# Reviewing minibinder variants against a GGDEF domain-containing protein

The target is a GGDEF domain-containing protein from Eubacteriales.

Target sequence: MYNREGLIQNIEKALKEDKNKQGVDAFFILDLDHFKEINDFLGHGTGDQVLQNTAKILDQCFRKEDIVGRLGGDEFVLLIRRIDRIEAVHRMAKKLNESLCNTYEKDGQRIQISASIGIALGQAETESFEKLYEKADEALYEVKREQKNGYKIYEGQSRV

Starting binder: GLSEESREDVAKELRENMEKQLEKNPEKSIEEVAEETKEFIENNSFFALDILYDRRKDMDDVDEEEFKEIVKELLKEVAEEMKEEQ

Predicted starting complex, target first:
């Protein structure tokens, strides 16, 4: 799993090198819901365990071309390359929400972690990390405003 | 069921992934990489099954569970072909 600097460099490199015209890239930002409560009530040792477990779930790359990394704190990103159908993005996002929904316990206290996920779809030659991040971050903001523990794909405008 | 064209596309993706894993880890055998790939498929780790399922044609009539079993069969075939080419 990449740290922030390595992550941005690899994503920028991948976006510039893509000459394949099949499908789109999906850029995910994941933010762990209730992570502050874990630290405040269960301690920073448990918070570190939450981050380690999240990283293990995300860092099981099937393909070398897909990129996973941590921006800092409780924020993670994925770039999944060459997706043919948007239905695959929906399936992936739902499975991420399910996999990252976990309960942590210490000293009789229990807190459930979940993830809020913002997603942007991108085309190779005109996208940069910054543009994908801005779009996905906007979608993520909408998830956190509504209920958390869900996902949205950036649609370029819109409203409910 | 999965059409022959879709089976070929999935097998190609499986083979390319295994070849890249062997390049990155030249100390691993084809058997080791195949077993690791099988575990990804079995557990759908990091969306392995979803990525492969995305390669099916619109007219293929197959759900994810049936698809998973087909992929495991294709993986065995790909691994055997790669071993014969050694």
């Amino acid at each position: 799993m990449y740290n922030r600097e390595g992550l941005i460099q690899n994503i920028e490199k991948a976006l510039k090198e893509d000459k394949n015209k099949q499908g789109v890239d999906a850029f995910f930002i994941l933010d762990l819901d209730h992570f502050k409560e874990i630290n405040d009530f269960l301690g920073h040792g448990t918070g570190d365990q939450v981050l380690q477990n999240t990283a293990k779930i995300l860092d099981q790359c099937f393909r070398k071309e897909d990129i996973v990394g941590r921006l800092g704190g409780d924020e993670f990103v994925l770039l999944i390359r060459r997706i043919d159908r948007i239905e695959a993005v929906h399936r992936m996002a739902k499975k991420l929400n399910e996999s990252l929904c976990n309960t942590y316990e210490k000293d009789g206290q229990r807190i459930q972690i979940s993830a809020s996920i913002g997603i942007a779809l991108g085309q190779a030659e005109t996208e940069s990390f910054e543009k994908l991040y801005e779009k996905a971050d906007e979608a993520l903001y909408e998830v956190k405003r509504e209920q958390k523990n869900g996902y949205k794909i950036y649609e370029g405008q819109s409203r409910v | 069921g999965l059409s022959e064209e879709s089976r070929e596309d999935v097998a190609k993706e499986l083979r390319e992934n295994m070849e890249k894993q062997l390049e990155k880890n030249p100390e691993k055998s084809i058997e080791e990489v195949a077993e690791e790939t099988k575990e990804f498929i079995e557990n759908n780790s990091f969306f392995a099954l979803d990525i492969l399922y995305d390669r099916r044609k619109d007219m293929d009539d197959v759900d994810e569970e049936e698809f998973k079993e087909i992929v495991k069969e294709l993986l065995k075939e790909v691994a055997e072909e790669m071993k014969e080419e050694q």

All structures and binding changes described here are computational predictions, not experimental observations.

## T37L + S45Y + D50R + K57E

The modeled complex suggests that T37L + S45Y + D50R + K57E greatly loosens binding relative to the starting design, which remains the current lead. No reliable pose emerges. The binder's D50 normally forms salt bridges with target R91 and K95, so an arginine there plausibly turns attraction into repulsion. The other mutated positions have little or no contact to lose.

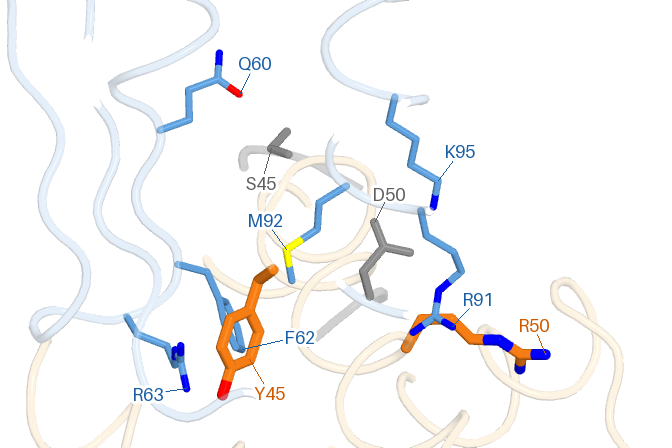
D50R and S45Y overlaid on the earlier pose near target Q60, R91 and K95, with old side chains gray, new ones orange and target residues blue. Each close-up shows one of several predicted models, with close polar atoms joined by dashes; only those that persist from model to model count as bonds in the text.

## K24W + F46K + D50Q + D54F

The K24W + F46K + D50Q + D54F variant is predicted to be a much weaker binder than the current lead. Its placement is uncertain, but the mutations remove the acids that pair with target R85, R91 and K95, along with a ring that rests on target L58, Q60 and C61. Any of these losses could matter.

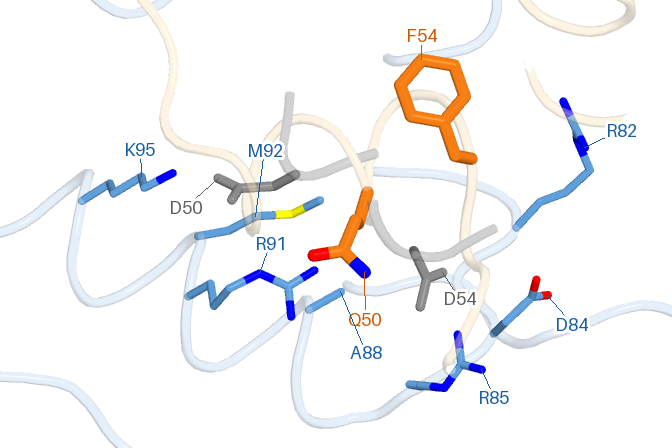
D54F and D50Q overlaid on the earlier pose near target D84, R85, R91 and K95.

## N17I + K24L + D54L

In the N17I + K24L + D54L variant, the predicted interaction is strengthened, and it becomes the current lead. Binder D54 has a salt bridge to target R85 but lies close to the like-charged D84. Leucine trades these for packing against target E87, A88 and R91, suggesting that this patch accepts a nonpolar group. Binder position 17 shifts from target F62 to R63, L24 grazes target D59, and binder Q21 gains a hydrogen bond to D59's backbone. The credit cannot be divided.

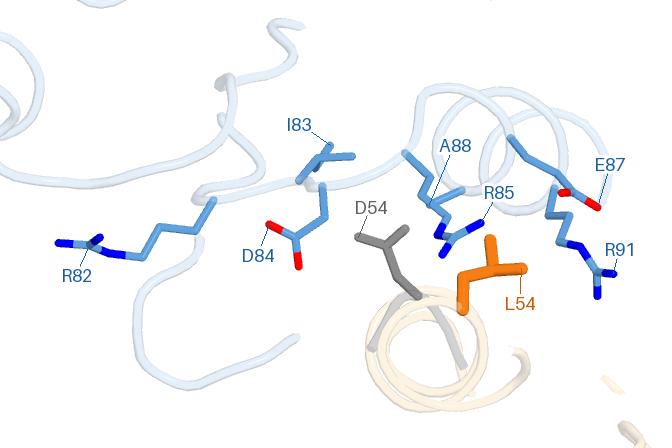
D54L beside target D84, R85, E87, A88 and R91.

## F40L + F47E + L54F

Once F40L + F47E + L54F is made, the binder is expected to grip far more loosely than the current lead, with no dependable pose. Binder F47 lies against target I57, C61, F62, K95, L96 and S99. Placing a charge in this largely hydrophobic site is probably costly, although the changes at binder positions 40 and 54 also disturb existing packing.

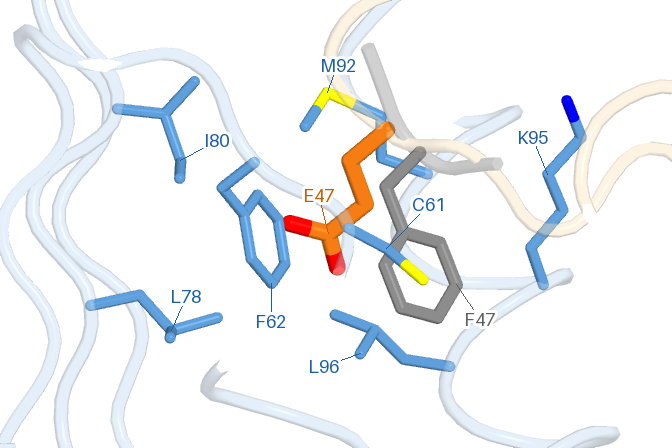
F47E overlaid on the earlier pose among target C61, F62, M92 and L96.

## E13A + F46Y + A48K + L49F

Given E13A + F46Y + A48K + L49F, the binder will likely bind much worse, and the model cannot place it convincingly. In the current lead, binder A48 makes a backbone-to-backbone hydrogen bond with target C61. Such a close approach may leave little room for lysine, whose charge would also be near target R63 and K64.

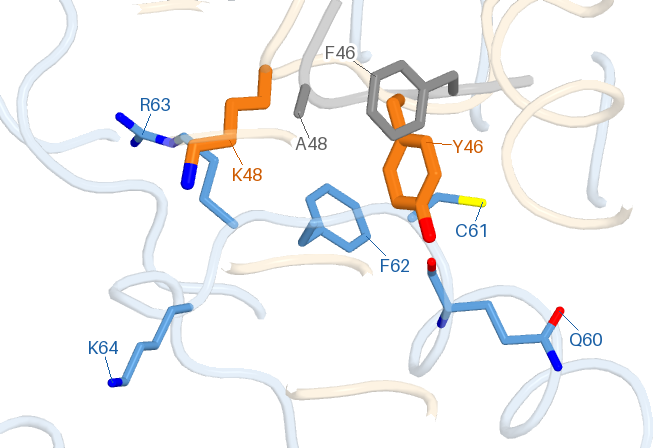
A48K and F46Y overlaid on the earlier pose along target Q60 to K64.

## Q21D + N44E + F47D

Applied to the current lead, Q21D + N44E + F47D strongly disfavors predicted binding and leaves the pose unresolved. An acid again replaces binder F47 at the hydrophobic site. The mutations also replace binder Q21 and N44, which hydrogen-bond to the backbone of target D59 and to target K95, respectively.

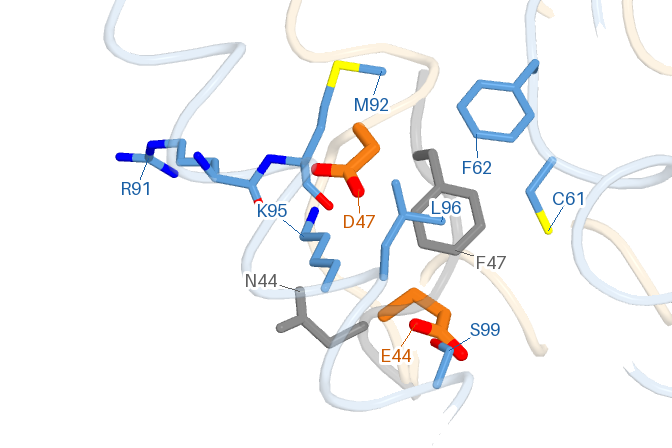
F47D and N44E overlaid on the earlier pose near target F62, K95 and L96.

## K20I + Q21N + R55Y

The model suggests that K20I + Q21N + R55Y sharply loosens binding versus the current lead. No trustworthy pose is available. Binder K20, Q21 and R55 hydrogen-bond to the backbone of target R63, D59 and R82, respectively, and R55 also pairs with target D84. The replacements may lack the chemistry or reach to maintain these links.

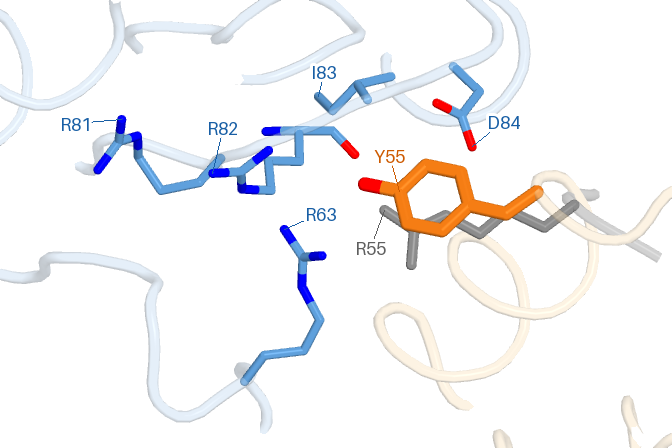
R55Y overlaid on the earlier pose near target R63, R82 and D84.

## E16Q + N44G + L49F + R55Q

The E16Q + N44G + L49F + R55Q variant is a stronger predicted binder and becomes the current lead. The clearest change is at binder position 55. Arginine pairs with target D84 but sits near the positive R63, whereas neutral glutamine hydrogen-bonds to the backbone of target R82, D84 and R85 and nestles against that loop. This plausibly outweighs the lost salt bridge and binder N44's lost hydrogen bond to target K95. Binder Q16 and F49 contact the target much as their predecessors do.

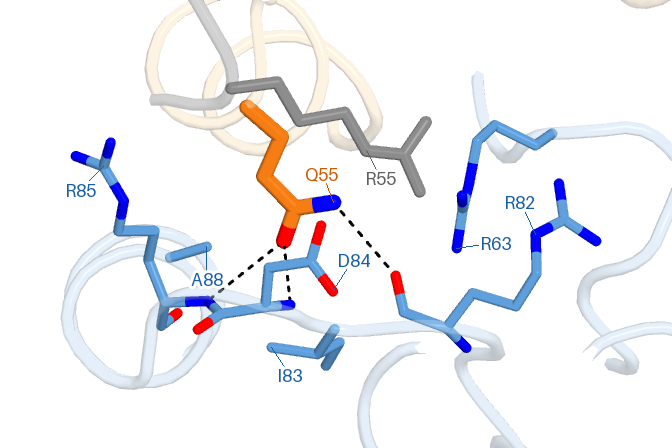
R55Q beside target R63 and the R82 to R85 loop.

## E13A + K20Y + Y53F

In the E13A + K20Y + Y53F variant, the computed interaction is greatly weakened. Binder position 13 loses its packing on target R63, position 20 loses light contact with target R63, K64 and D66, and position 53 still brushes target R91. These small changes do not readily explain so large a drop.

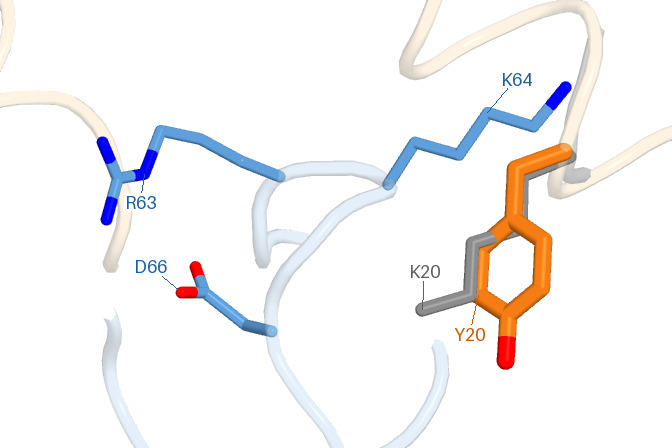
K20Y near target R63, K64 and D66.

## S6D + A48Y + L54S + Q55R

With S6D + A48Y + L54S + Q55R in place, the binder is expected to hold on far more loosely than the current lead. Binder S54 gains backbone hydrogen bonds but gives up leucine's packing on target E87, A88 and R91. Binder R55 brings positive charge near target R63 and R82, while Y48 leans on R63 and loses the backbone bond to target C61. Binder position 6 stays outside the interface.

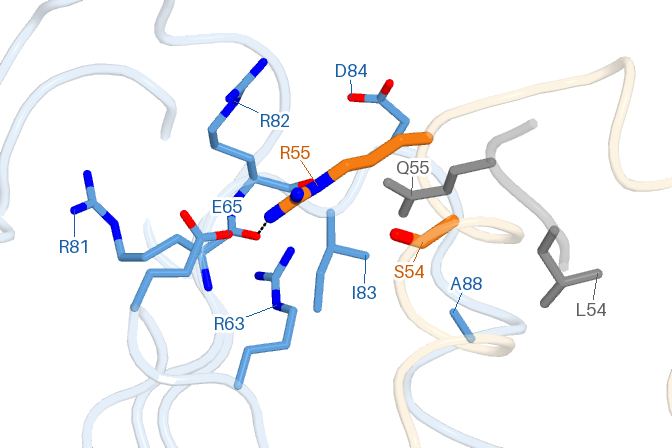
Q55R and L54S near target R63, R82, D84 and A88.

## E36I + S45Y + F47M

If given E36I + S45Y + F47M, the binder is predicted to bind worse than the current lead. Binder M47 retains target F62, K95 and L96 but loses I57, S99 and the backbone bond to C61, so a flexible hydrophobic chain seems an incomplete substitute for the ring. Binder Y45 exchanges a hydrogen bond to target S99 for packing on E98, and position 36 makes no lasting contact.

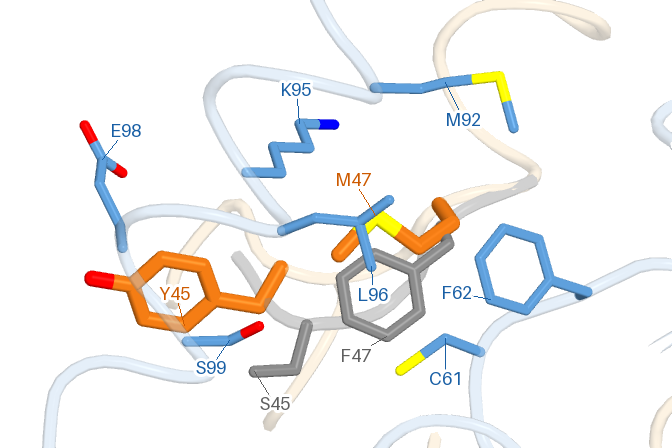
F47M and S45Y near target F62, K95, L96, E98 and S99.

## Q16E + F40N + S45L

Applied to the current lead, Q16E + F40N + S45L favors binding in the model, and this variant takes over as lead. Binder N40 hydrogen-bonds to target Q60, where phenylalanine only packs, and keeps contact with C61. Binder L45 drops serine's bond to target S99 and rests on Q60, so the pair may suit both the polar tip and the carbon chain of that glutamine. Binder K20 gains a bond to the backbone of target D66. The restored binder E16 stays on target K64, though near the like-charged E65.

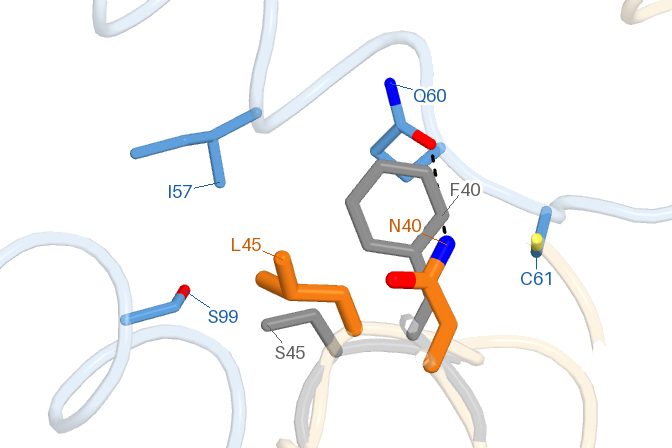
S45L and F40N beside target Q60, C61 and S99.

## F46M + A48E + F49D

The prediction for F46M + A48E + F49D is much looser binding than the current lead, with an uncertain pose. Binder F46 and A48 lie against target C61 and F62. As with lysine and tyrosine, a larger side chain at position 48 may crowd the backbone pairing, though the accompanying mutations could also contribute.

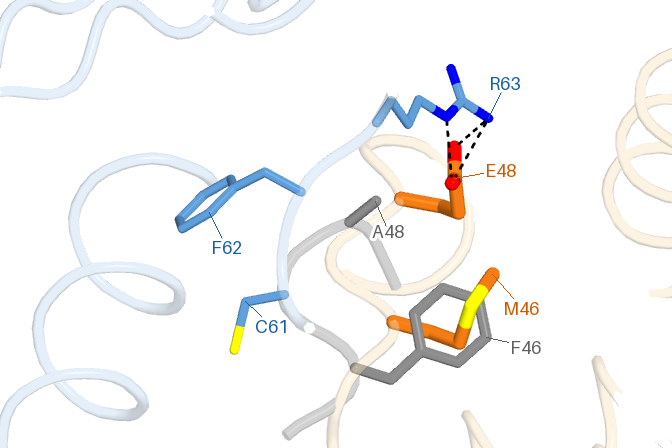
A48E and F46M beside target C61, F62 and R63.

## E16K + K20L + Q21M + E64N

The E16K + K20L + Q21M + E64N variant is modeled as a far weaker binder than the current lead. Binder L20 and M21 cannot make their predecessors' side-chain hydrogen bonds to the backbone of target R63, D66 and D59. Binder K16 only skims target K64, and N64 reduces a salt bridge with target R91 to a hydrogen bond. A new salt bridge between binder D58 and target R85 apparently does not compensate.

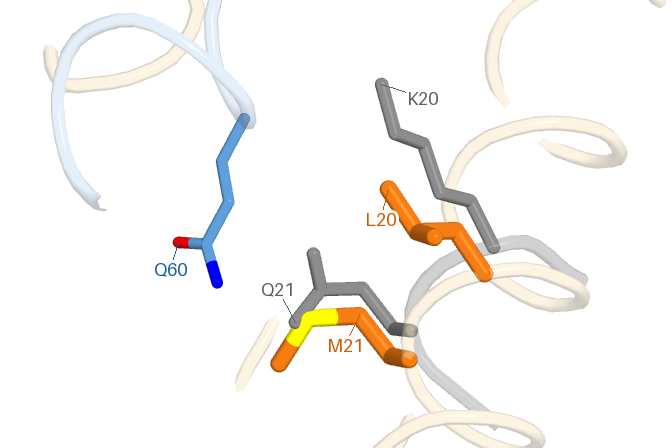
K20L and Q21M near target Q60, with the old binder overlaid on the new pose.

## E23K + N40L + Q55R

In the E23K + N40L + Q55R variant, the predicted interaction is severely weakened. Binder L40 still touches target Q60 and C61 but cannot hydrogen-bond to Q60. Binder R55 regains its salt bridge to target D84, yet approaches R63 and loses the bonds to the D84 and R85 backbone. Binder position 23 remains out of contact. The result supports the amides at 40 and 55 without separating them.

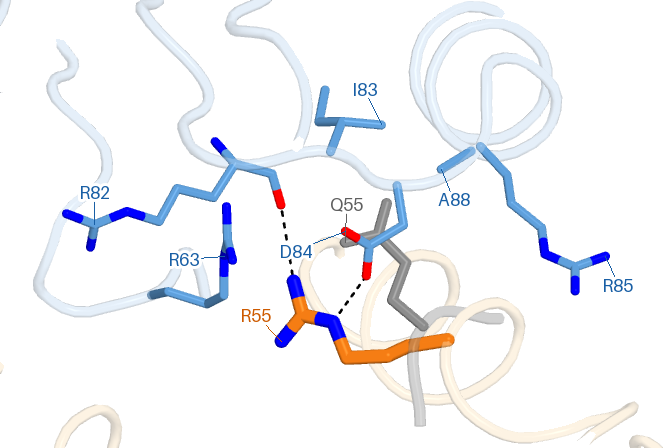
Q55R beside target R63, R82, D84 and R85.

## E13Q + E16D + L45F

Once E13Q + E16D + L45F is made, the binder is expected to grip about as tightly as the current lead, which is retained. Binder positions 13 and 16 no longer bring negative charge close to target E65, D16 keeps contact with K64, and F45 spans target Q60 and S99. With no net benefit, the repulsion near E65 is probably minor.

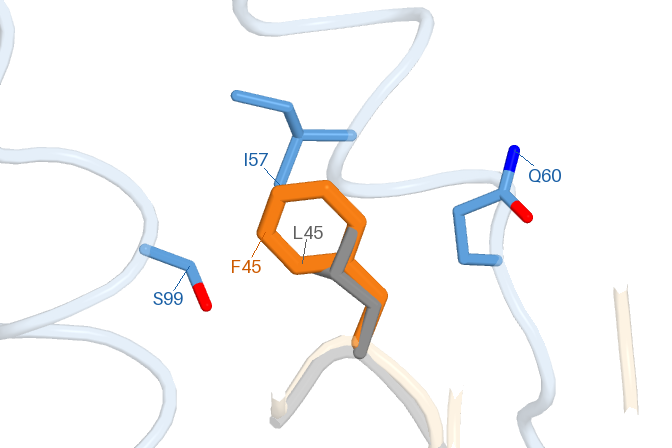
L45F near target I57, Q60 and S99.

## N40Q + D50L + Q55N

Given N40Q + D50L + Q55N, the binder will likely bind far worse than the current lead. Binder L50 touches target K95 but forfeits the salt bridges to R91 and K95. The longer binder Q40 misses the hydrogen bond to target Q60, and the shorter N55 misses the backbone of target R85. Side-chain length appears to matter even when the amide is kept.

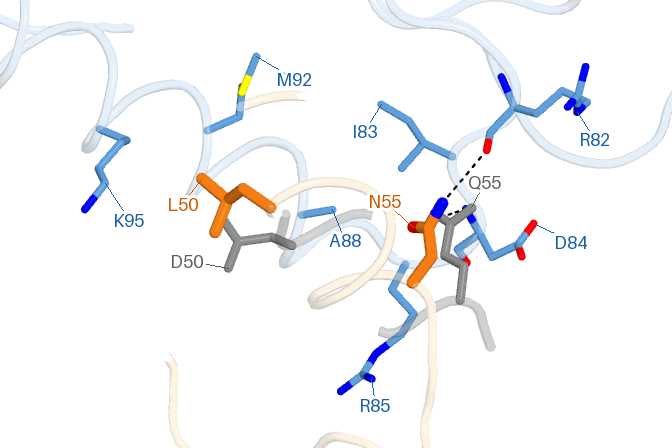
Q55N and D50L near target R82 to R85, M92 and K95.

## K20P + Q21N + L45Y + F47I

Applied to the current lead, K20P + Q21N + L45Y + F47I heavily disfavors computed binding. Binder positions 20 and 21 lose their hydrogen bonds to the target backbone, and proline may distort their helix. Binder I47 keeps some hydrophobic packing but loses target I57, K95 and the backbone bond to C61, while Y45 moves from target Q60 to S99.

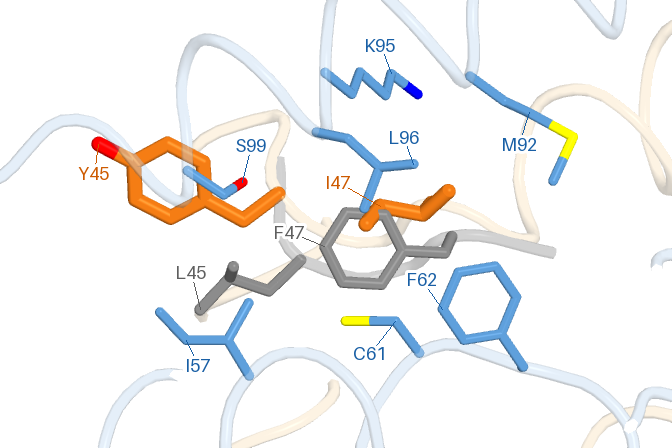
F47I and L45Y near target I57, C61, F62, L96 and S99.

## The final design and what the target wants

The best design is the lead produced by Q16E + F40N + S45L. It carries N17I + K24L + F40N + N44G + S45L + L49F + D54L + R55Q relative to the start, and is predicted to bind far better, with a confidently modeled interface.

Final binder: GLSEESREDVAKELREIMEKQLELNPEKSIEEVAEETKENIENGLFFAFDILYLQRKDMDDVDEEEFKEIVKELLKEVAEEMKEEQ

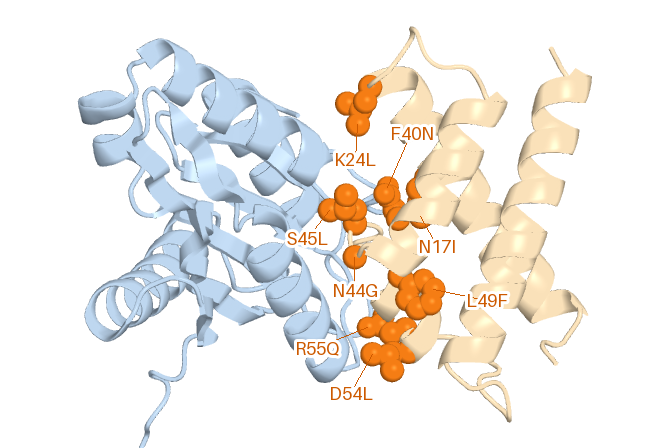
The whole final complex, with the target pale blue, the binder pale orange and side chains that differ from the start as orange spheres.

Because mutations always come in groups, individual preferences are inferences. The predictions favor phenylalanine at binder position 47, against target I57, F62 and L96, and a small residue at 48, where the binder's backbone pairs with target C61. They favor aspartate at 50, facing target R91 and K95 with support from binder E64, and leucine at 54 over target A88.

Around this core, the model prefers hydrogen bonds of suitable reach: binder K20 to the backbone of target R63 and D66, Q21 to that of D59, N40 to Q60, and Q55 to the R82 to R85 loop. Leucine or phenylalanine at binder position 45 can cover target Q60.

The predictions argue against acids at binder position 47, larger side chains at 48, loss of the negative charge at 50, arginine at 55, and nonpolar replacements at 20 and 21.